An arginine sits amid small and nonpolar residues on a loop of the target, an NlpC/P60 domain-containing protein. The binder facing it is an 88-residue minibinder. All structures and effects on binding here are computed predictions, not measurements.

Target sequence: MTSEPQALIAARAWIGTPYVLSAALRGVGCDCIGLVRGVWSDVTGKPAPAPPPWRADWANSSARPLVQAARQYLCPIALDAARPGDVVVLRMQGNREAHCGILEQDGQFIHALEGVGVTRVPFAAYRAGLSFAARFPSSEELD

Starting binder: LPRRRRFIIIIDLNDPSVDSEKNGDSIYATVVDAETGEVVADGPVRYFRPPGRPVTFEFEDFDGRIHRVRFRKAISRDGNVYVEVEEL

This is the structural model for those sequences.
């Protein structure tokens, strides 16, 4: 049994970051995508990747821009293999694939919520919307 | 009684210079005086974000003076993040 994933340790450091649309600045501001971008940067030591281009209807796009970004920068995994430290992409009201976050231990979930910031909540309320999962690259995969 | 000087740190969201590094984070930003609107710096800003402690920044103004400031709030607008800070 190894230590907790580096990504989970990094994600916890973001808790309390205010919600700021399009930002990925730990302690200053981020949105849901910005949390994942920031943790990716923390884990890899590389500059955070650009967010998907903003459009009024991007979350309804058949191109699935959150999933495309996740496939580019993360390692896709089966939904039933998702565990603490993994990224989950979530369908929201209207079947919009518009939210994401990082699984915590104890059935919890770390995400950036408008009006609240980065917080930890029970994942059970979001599980029905789970549509994609991915894992941060390990240091072995980056070296 | 004198009030602490406030600044706005303006960060371009399309600027790839926002990095995480071993010795603290460095971002390229424009800094303005919050009361006068005067641009006082344009270059690298270091910021420090220890868990559970207030975020602080450090920047050098055009006169070569180092300012240490603490985070108050931020908003995003028109492709920028505006970070309001107060001098320590």
């Amino acid at each position: 049994m190894t230590s907790e994933p580096q990504a989970l340790i990094a994600a916890r450091a973001w808790i309390g970051t205010p919600y700021v649309l399009s930002a990925a600045l730990r302690g200053v501001g981020c949105d849901c995508i910005g949390l994942v971008r920031g943790v990716w940067s923390d884990v890899t030591g590389k500059p955070a990747p650009a967010p998907p281009p903003w459009r009024a209807d991007w979350a309804n796009s058949s191109a699935r821009p959150l999933v495309q970004a996740a496939r580019q920068y993360l390692c896709p995994i089966a939904l039933d293999a998702a565990r603490p430290g993994d990224v989950v992409v979530l369908r929201m009201q209207g079947n919009r694939e518009a939210h994401c976050g990082i699984l915590e231990q104890d059935g919890q979930f770390i995400h950036a919520l408008e009006g609240v910031g980065v917080t930890r909540v029970p994942f059970a309320a979001y599980r029905a919307g789970l549509s994609f999962a991915a894992r941060f690259p390990s240091s072995e995969e980056l070296d | 009684l004198p009030r602490r000087r406030r600044f706005i740190i303006i960060i371009d969201l399309n600027d790839p210079s926002v990095d995480s590094e071993k010795n603290g984070d460095s971002i390229y930003a424009t800094v303005v005086d919050a009361e006068t609107g005067e641009v006082v710096a344009d270059g690298p800003v270091r910021y420090f974000r220890p868990p559970g402690r207030p975020v602080t920044f450090e920047f050098e103004d055009f006169d070569g003076r180092i300012h240490r400031v603490r985070f108050r709030k931020a908003i995003s607008r028109d492709g920028n993040v505006y970070v309001e800070v107060e001098e320590l």

In the starting model, binder Arg49 lies against that arginine, target Arg26, while binder Phe57, Phe71 and Val83 gather around target Val28. Each trial edits the working design, meaning the best binder so far.

How should the variant with Leu13→Arg, Arg49→Lys and Pro51→Ala rank against the starting design?

Result: Far below it in predicted binding, with no reliable pose. Binder Leu13 packs against target Ser22 and Ala23, a patch that may suit a long, charged arginine poorly. Lysine keeps a positive charge at the position facing target Arg26, and binder Pro51 has no steady contact to lose. The three effects cannot be separated.

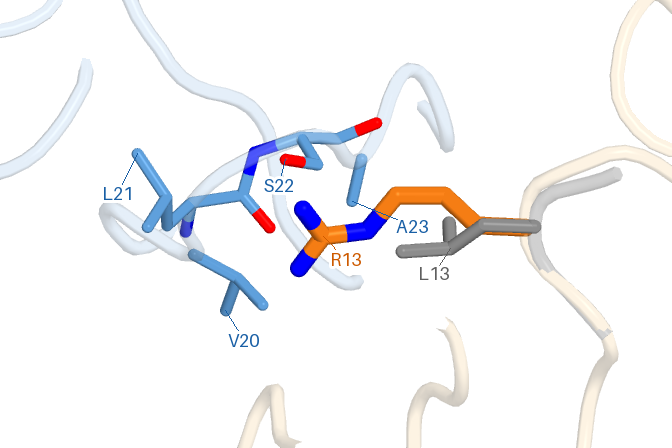
Leu13→Arg laid onto the earlier pose near target Ser22 and Ala23, with the old side chain gray, the new one orange and target residues blue. In every panel, a dashed line is a polar contact in that particular model; only those that persist from model to model count as bonds in the text.

Do Ile8→Thr, Arg49→Asp and Val55→Pro raise binding?

Result: They don't; they are predicted to lower it. Aspartate might be expected to complement target Arg26, but the variant cannot be placed with confidence. Proline could distort the loop where binder Val55 meets target Gly27, and threonine could weaken the binder's first strand.

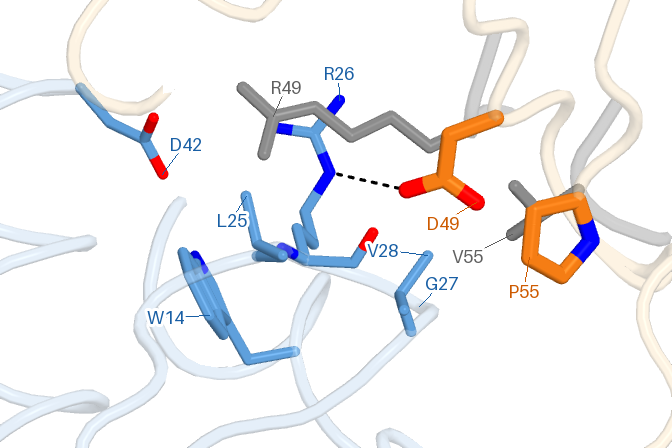
Arg49→Asp and Val55→Pro near target Arg26, Gly27 and Val28.

Following Ser20→Ala, Arg49→Gln and Val55→Pro, how does the binder compare with the working design?

Result: It is predicted to bind worse, and its pose is uncertain. Binder Ser20 has no steady contact at this stage, and glutamine removes a like charge near target Arg26. Proline at binder position 55, shared with the previous trial, is a suspect, though it is not tested alone.

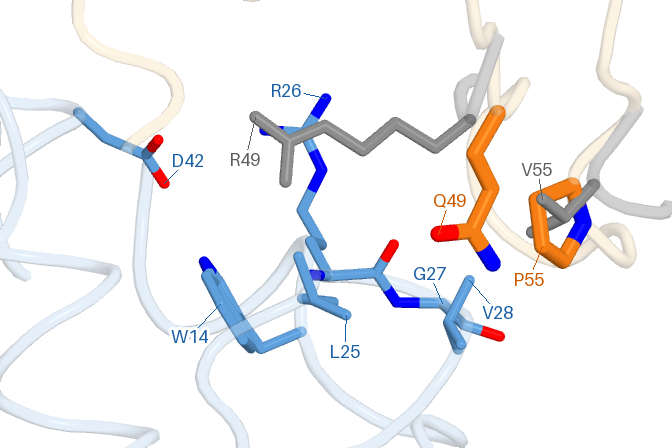
Arg49→Gln and Val55→Pro laid onto the earlier pose near target Arg26 and Gly27.

Does Glu21→Pro raise, lower or preserve binding?

Result: It raises predicted binding greatly and is carried forward. The glutamate has no lasting contact, whereas proline rests against target Leu25. Elsewhere, binder Tyr47 gains a hydrogen bond to the backbone of target Arg26, and the backbone of binder Arg49 bonds to the same residue. Proline's rigid, nonpolar ring plausibly both steadies the binder loop and suits the leucine.

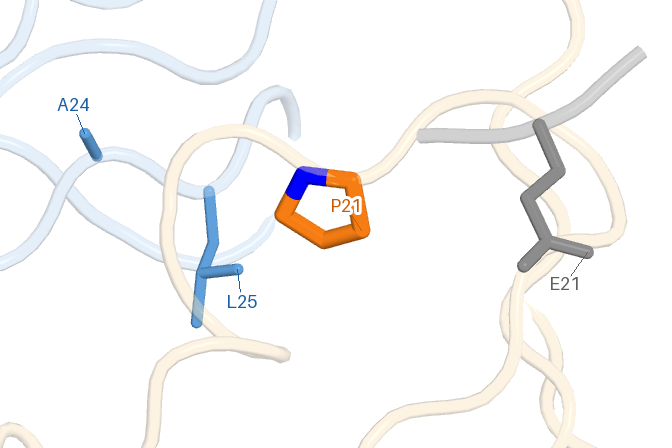
Glu21→Pro near target Ala24 and Leu25, with the old binder laid onto the new pose.

Leu13→Val, Ser20→Leu and Lys22→Arg: gain, loss or wash?

Result: A predicted loss. Binder Leu20 packs against target Trp14, Ala24, Arg37 and Gly38, and binder Arg22 adds hydrogen bonds to the backbone of target Ser41 and Gly45. However, the shorter Val13 gives up most of the packing on target Ser22 and Ala23, and binder Ser76 loses its bond to the backbone of target Leu21. These losses may outweigh the additions.

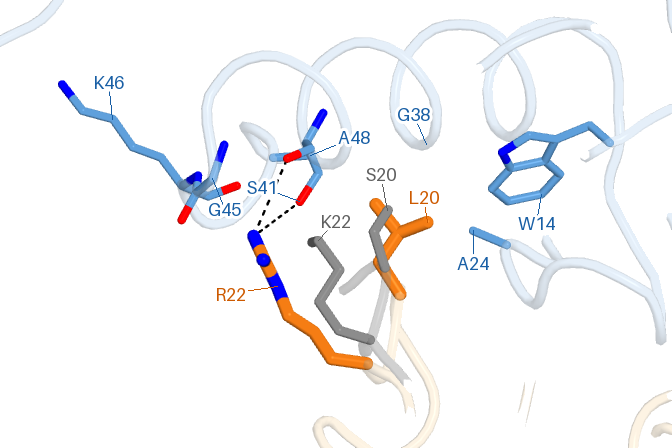
Ser20→Leu and Lys22→Arg near target Trp14, Ala24, Ser41 and Gly45.

Where should Ile75→Arg rank against the working design?

Result: Level with it in predicted binding, so the edit is not kept. Both side chains only graze target Val20, which may be why a charge is tolerated at this strand position.

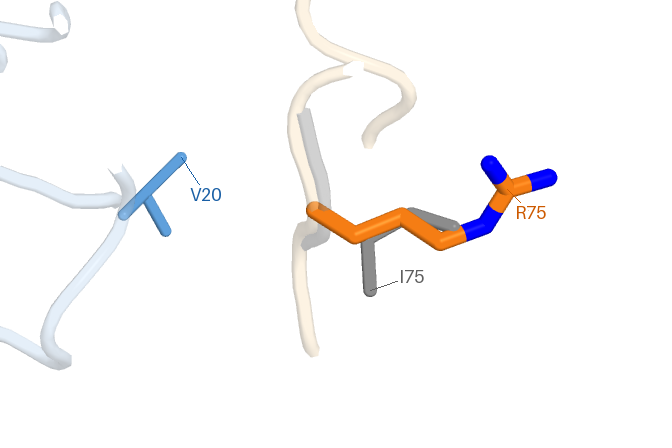
Ile75→Arg beside target Val20.

Does Lys22→Leu raise binding?

Result: It doesn't; predicted binding falls sharply. Binder Lys22 hydrogen-bonds to Ser41 on a target helix, which a leucine side chain cannot do. Leucine finds no steady contact, and the backbone bond from binder Arg49 to target Arg26 also disappears. The lysine therefore seems to be a polar anchor for its loop.

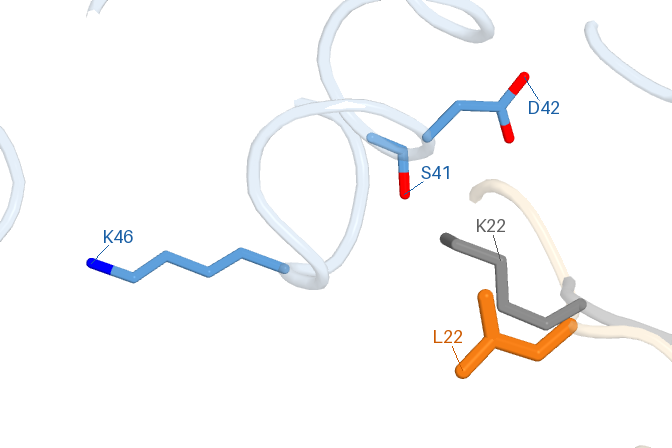
Lys22→Leu near target Ser41, Asp42 and Lys46.

After Asp19→Pro, Lys22→Arg and Ile27→Met, how does the binder compare with the working design?

Result: It is expected to bind worse. Proline forfeits binder Asp19's salt bridge with target Arg37, and methionine loses binder Ile27's light touch on target Leu25. Binder Arg22 bonds to the backbone of target Ser41. Both variants carrying this arginine fall behind, but its companions could be responsible.

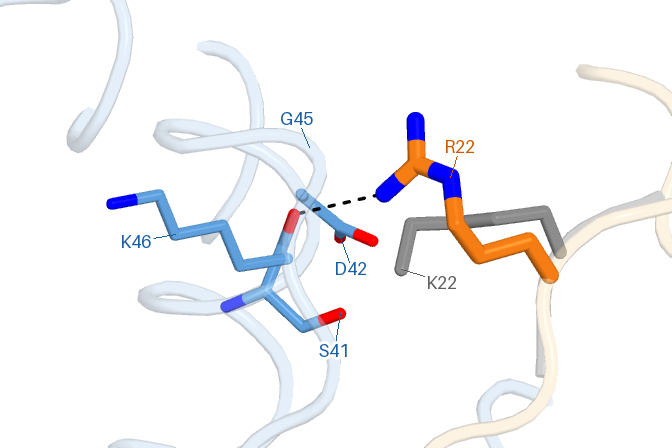
Lys22→Arg near target Ser41, Asp42 and Gly45.

Do Ile27→Pro, Ala74→Ser and Ser76→Thr raise, lower or preserve binding?

Result: They lower predicted binding greatly, leaving no dependable pose. All three lie in binder strands, where proline removes a backbone hydrogen-bond donor and may disrupt the sheet. Serine also brings polarity near target Val20 and Val28, and threonine might disturb the bond to target Leu21.

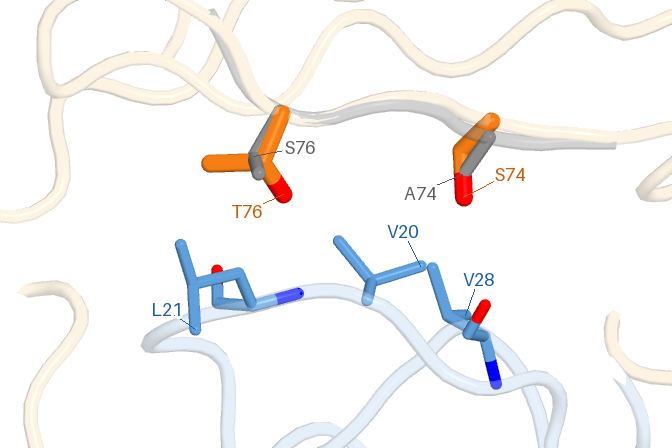
Ser76→Thr and Ala74→Ser laid onto the earlier pose near target Val20, Leu21 and Val28.

Are Asp19→Val, Arg49→Asn and Val81→Leu a gain, a loss or a wash?

Result: A predicted gain, and all three join the working design. Binder Val19 trades the salt bridge for packing against target Ala24, Arg37 and Ala48. Asparagine removes the like charge beside target Arg26, though it gives up a salt bridge with target Asp42. Binder position 81 shifts its packing from target Val20 to Ala23. The unedited binder Ser20 now packs against target Trp14, bonds backbone to backbone with target Ala24 and hydrogen-bonds to target Arg26. A better-seated loop may explain the gain, but no single edit can claim it.

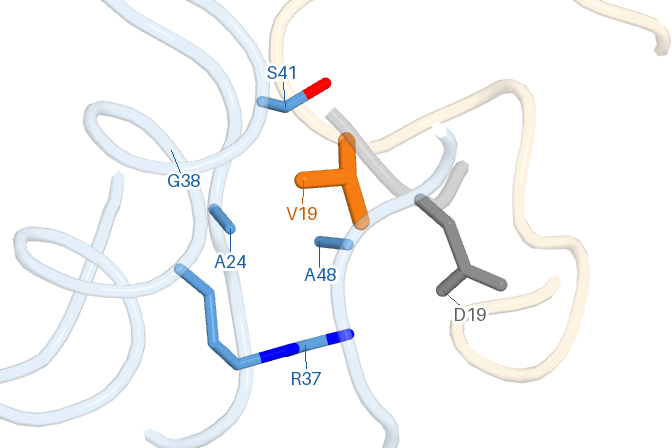
Asp19→Val near target Ala24, Arg37 and Ala48.

How should Val55→Ile rank against the working design?

Result: About level in modelled binding, so valine stays. Either residue lies against target Gly27 and Val28, and the extra carbon reaches no new partner.

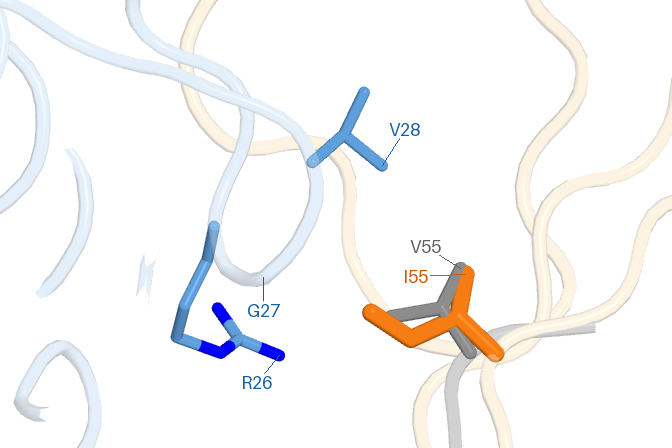
Val55→Ile near target Arg26, Gly27 and Val28.

Do Ser20→Trp, Tyr47→Ile and Ser76→Leu raise binding?

Result: They don't; computed binding drops steeply and the pose changes. Binder Ser20's hydrogen bonds to target Ala24, Arg26 and Asp42 vanish, and the bulky tryptophan lies instead against target Val20, Ser22, Ala23 and Leu25. Binder Ile47 still meets target Leu25, but it and Leu76 lack the hydroxyls to bond with the target backbone at Arg26 and Leu21. Together, those polar contacts probably hold the binder in register.

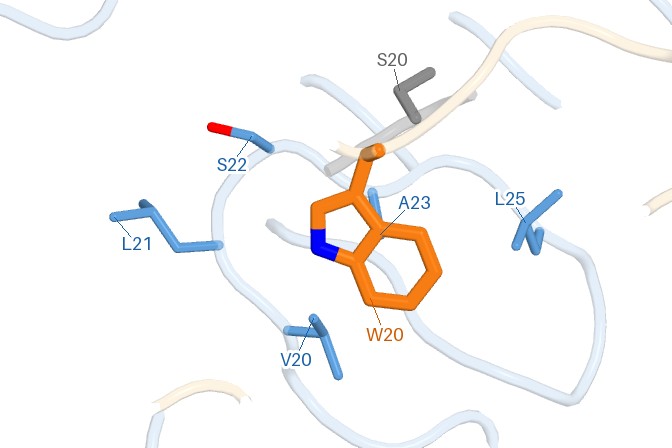
Ser20→Trp near target Val20, Ser22, Ala23 and Leu25, with the old binder laid onto the new pose.

Following Ile27→Phe, Asn49→Glu and Val55→Tyr, how does the binder compare with the working design?

Result: It is predicted to bind comparably, and the edits are not kept. Binder Glu49 forms a salt bridge with target Arg26, binder Tyr55 lies against target Arg26 and Gly27, and binder Arg53 bonds to the backbone of target Ala13, Ile15 and Gly16. Lost packing may offset these additions, since binder position 27 leaves target Leu25 and position 55 leaves target Val28.

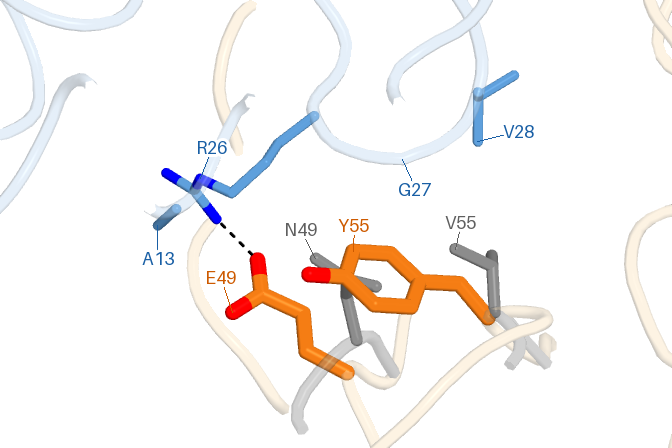
Val55→Tyr and Asn49→Glu near target Ala13, Arg26 and Gly27.

Do Phe57→Asp, Ile75→Phe and Leu81→Phe raise, lower or preserve binding?

Result: They lower predicted binding severely, and no trustworthy pose emerges. Aspartate puts a charge on a binder strand near nonpolar target Val28, while phenylalanine may be too large where binder Leu81 meets target Ala23. Binder Ile75 only brushes the target, but none of the edits can be cleared.

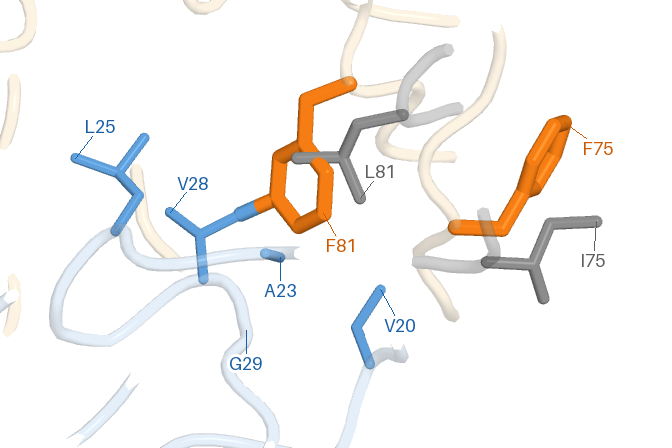
Leu81→Phe and Ile75→Phe near target Val20, Ala23 and Val28.

Asn49→Tyr: gain, loss or wash?

Result: A predicted wash, so asparagine stays. Tyrosine turns a faint contact with target Arg26 and Gly27 into packing and bonds to the backbone of target Ala13. Binder Ile27 meanwhile loses its packing against target Leu25, possibly cancelling any benefit.

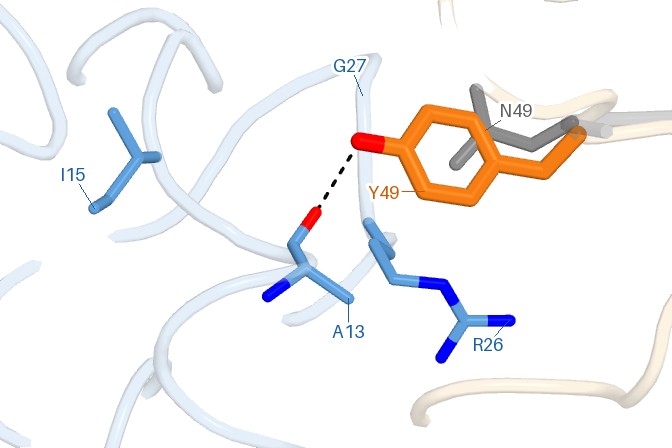
Asn49→Tyr near target Ala13, Arg26 and Gly27.

Where should Ile75→Leu rank against the working design?

Result: Level with it in predicted binding, and isoleucine stays. Like isoleucine and arginine, leucine only skims target Val20, consistent with a position at the edge of the interface.

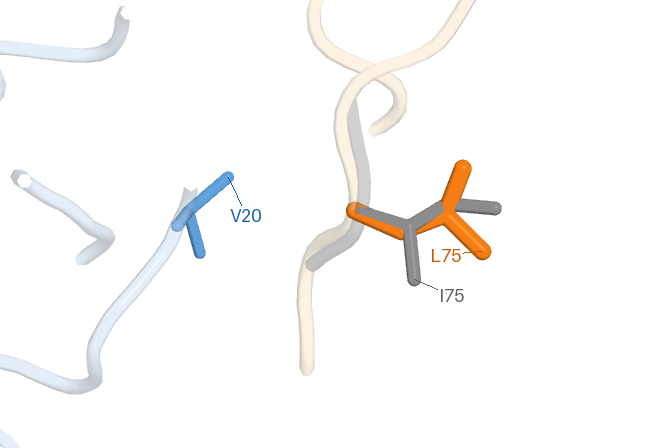
Ile75→Leu beside target Val20.

The best design overall carries Asp19→Val, Glu21→Pro, Arg49→Asn and Val81→Leu. Its interface is confidently modelled, and its predicted binding is far better than that of the start.

Final binder: LPRRRRFIIIIDLNDPSVVSPKNGDSIYATVVDAETGEVVADGPVRYFNPPGRPVTFEFEDFDGRIHRVRFRKAISRDGNLYVEVEEL

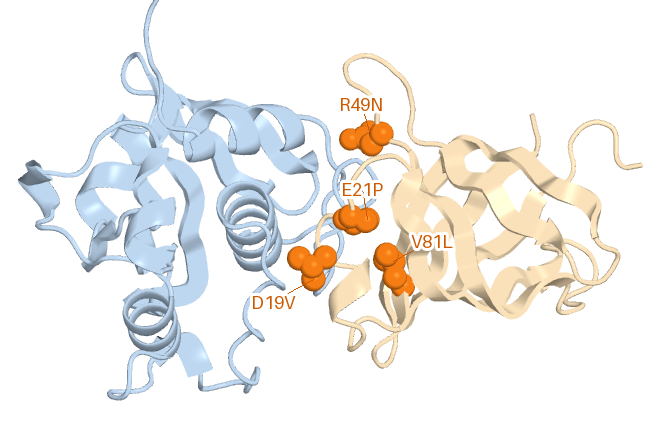
The final complex, with the target pale blue, the binder pale orange and side chains that differ from the start as orange spheres.

The predictions favor a binder that covers the target loop from Val20 to Val28 with nonpolar side chains and pins it with hydrogen bonds. The clearest evidence, from single edits, supports proline at binder position 21, against target Leu25, and a hydrogen-bonding lysine at 22, facing target Ser41. Combined edits suggest a compact nonpolar residue at binder position 19 and a small polar one at 20. In the model, binder Tyr47 and Ser76 bond to the target backbone, while binder Leu13, Ile27, Val55, Phe71, Leu81 and Val83 supply hydrophobic packing.

Opposite target Arg26, asparagine, tyrosine and glutamate at binder position 49 all appear in comparably ranked designs, so extra contacts there need not improve predicted binding. Binder position 75 also tolerates arginine or leucine. The predictions disfavor leucine at binder position 22 and, less certainly because the edits come in groups, proline at 27 or 55, a charge at 13 or 57, and hydrophobic replacements for the hydroxyl-bearing residues at 20, 47 and 76.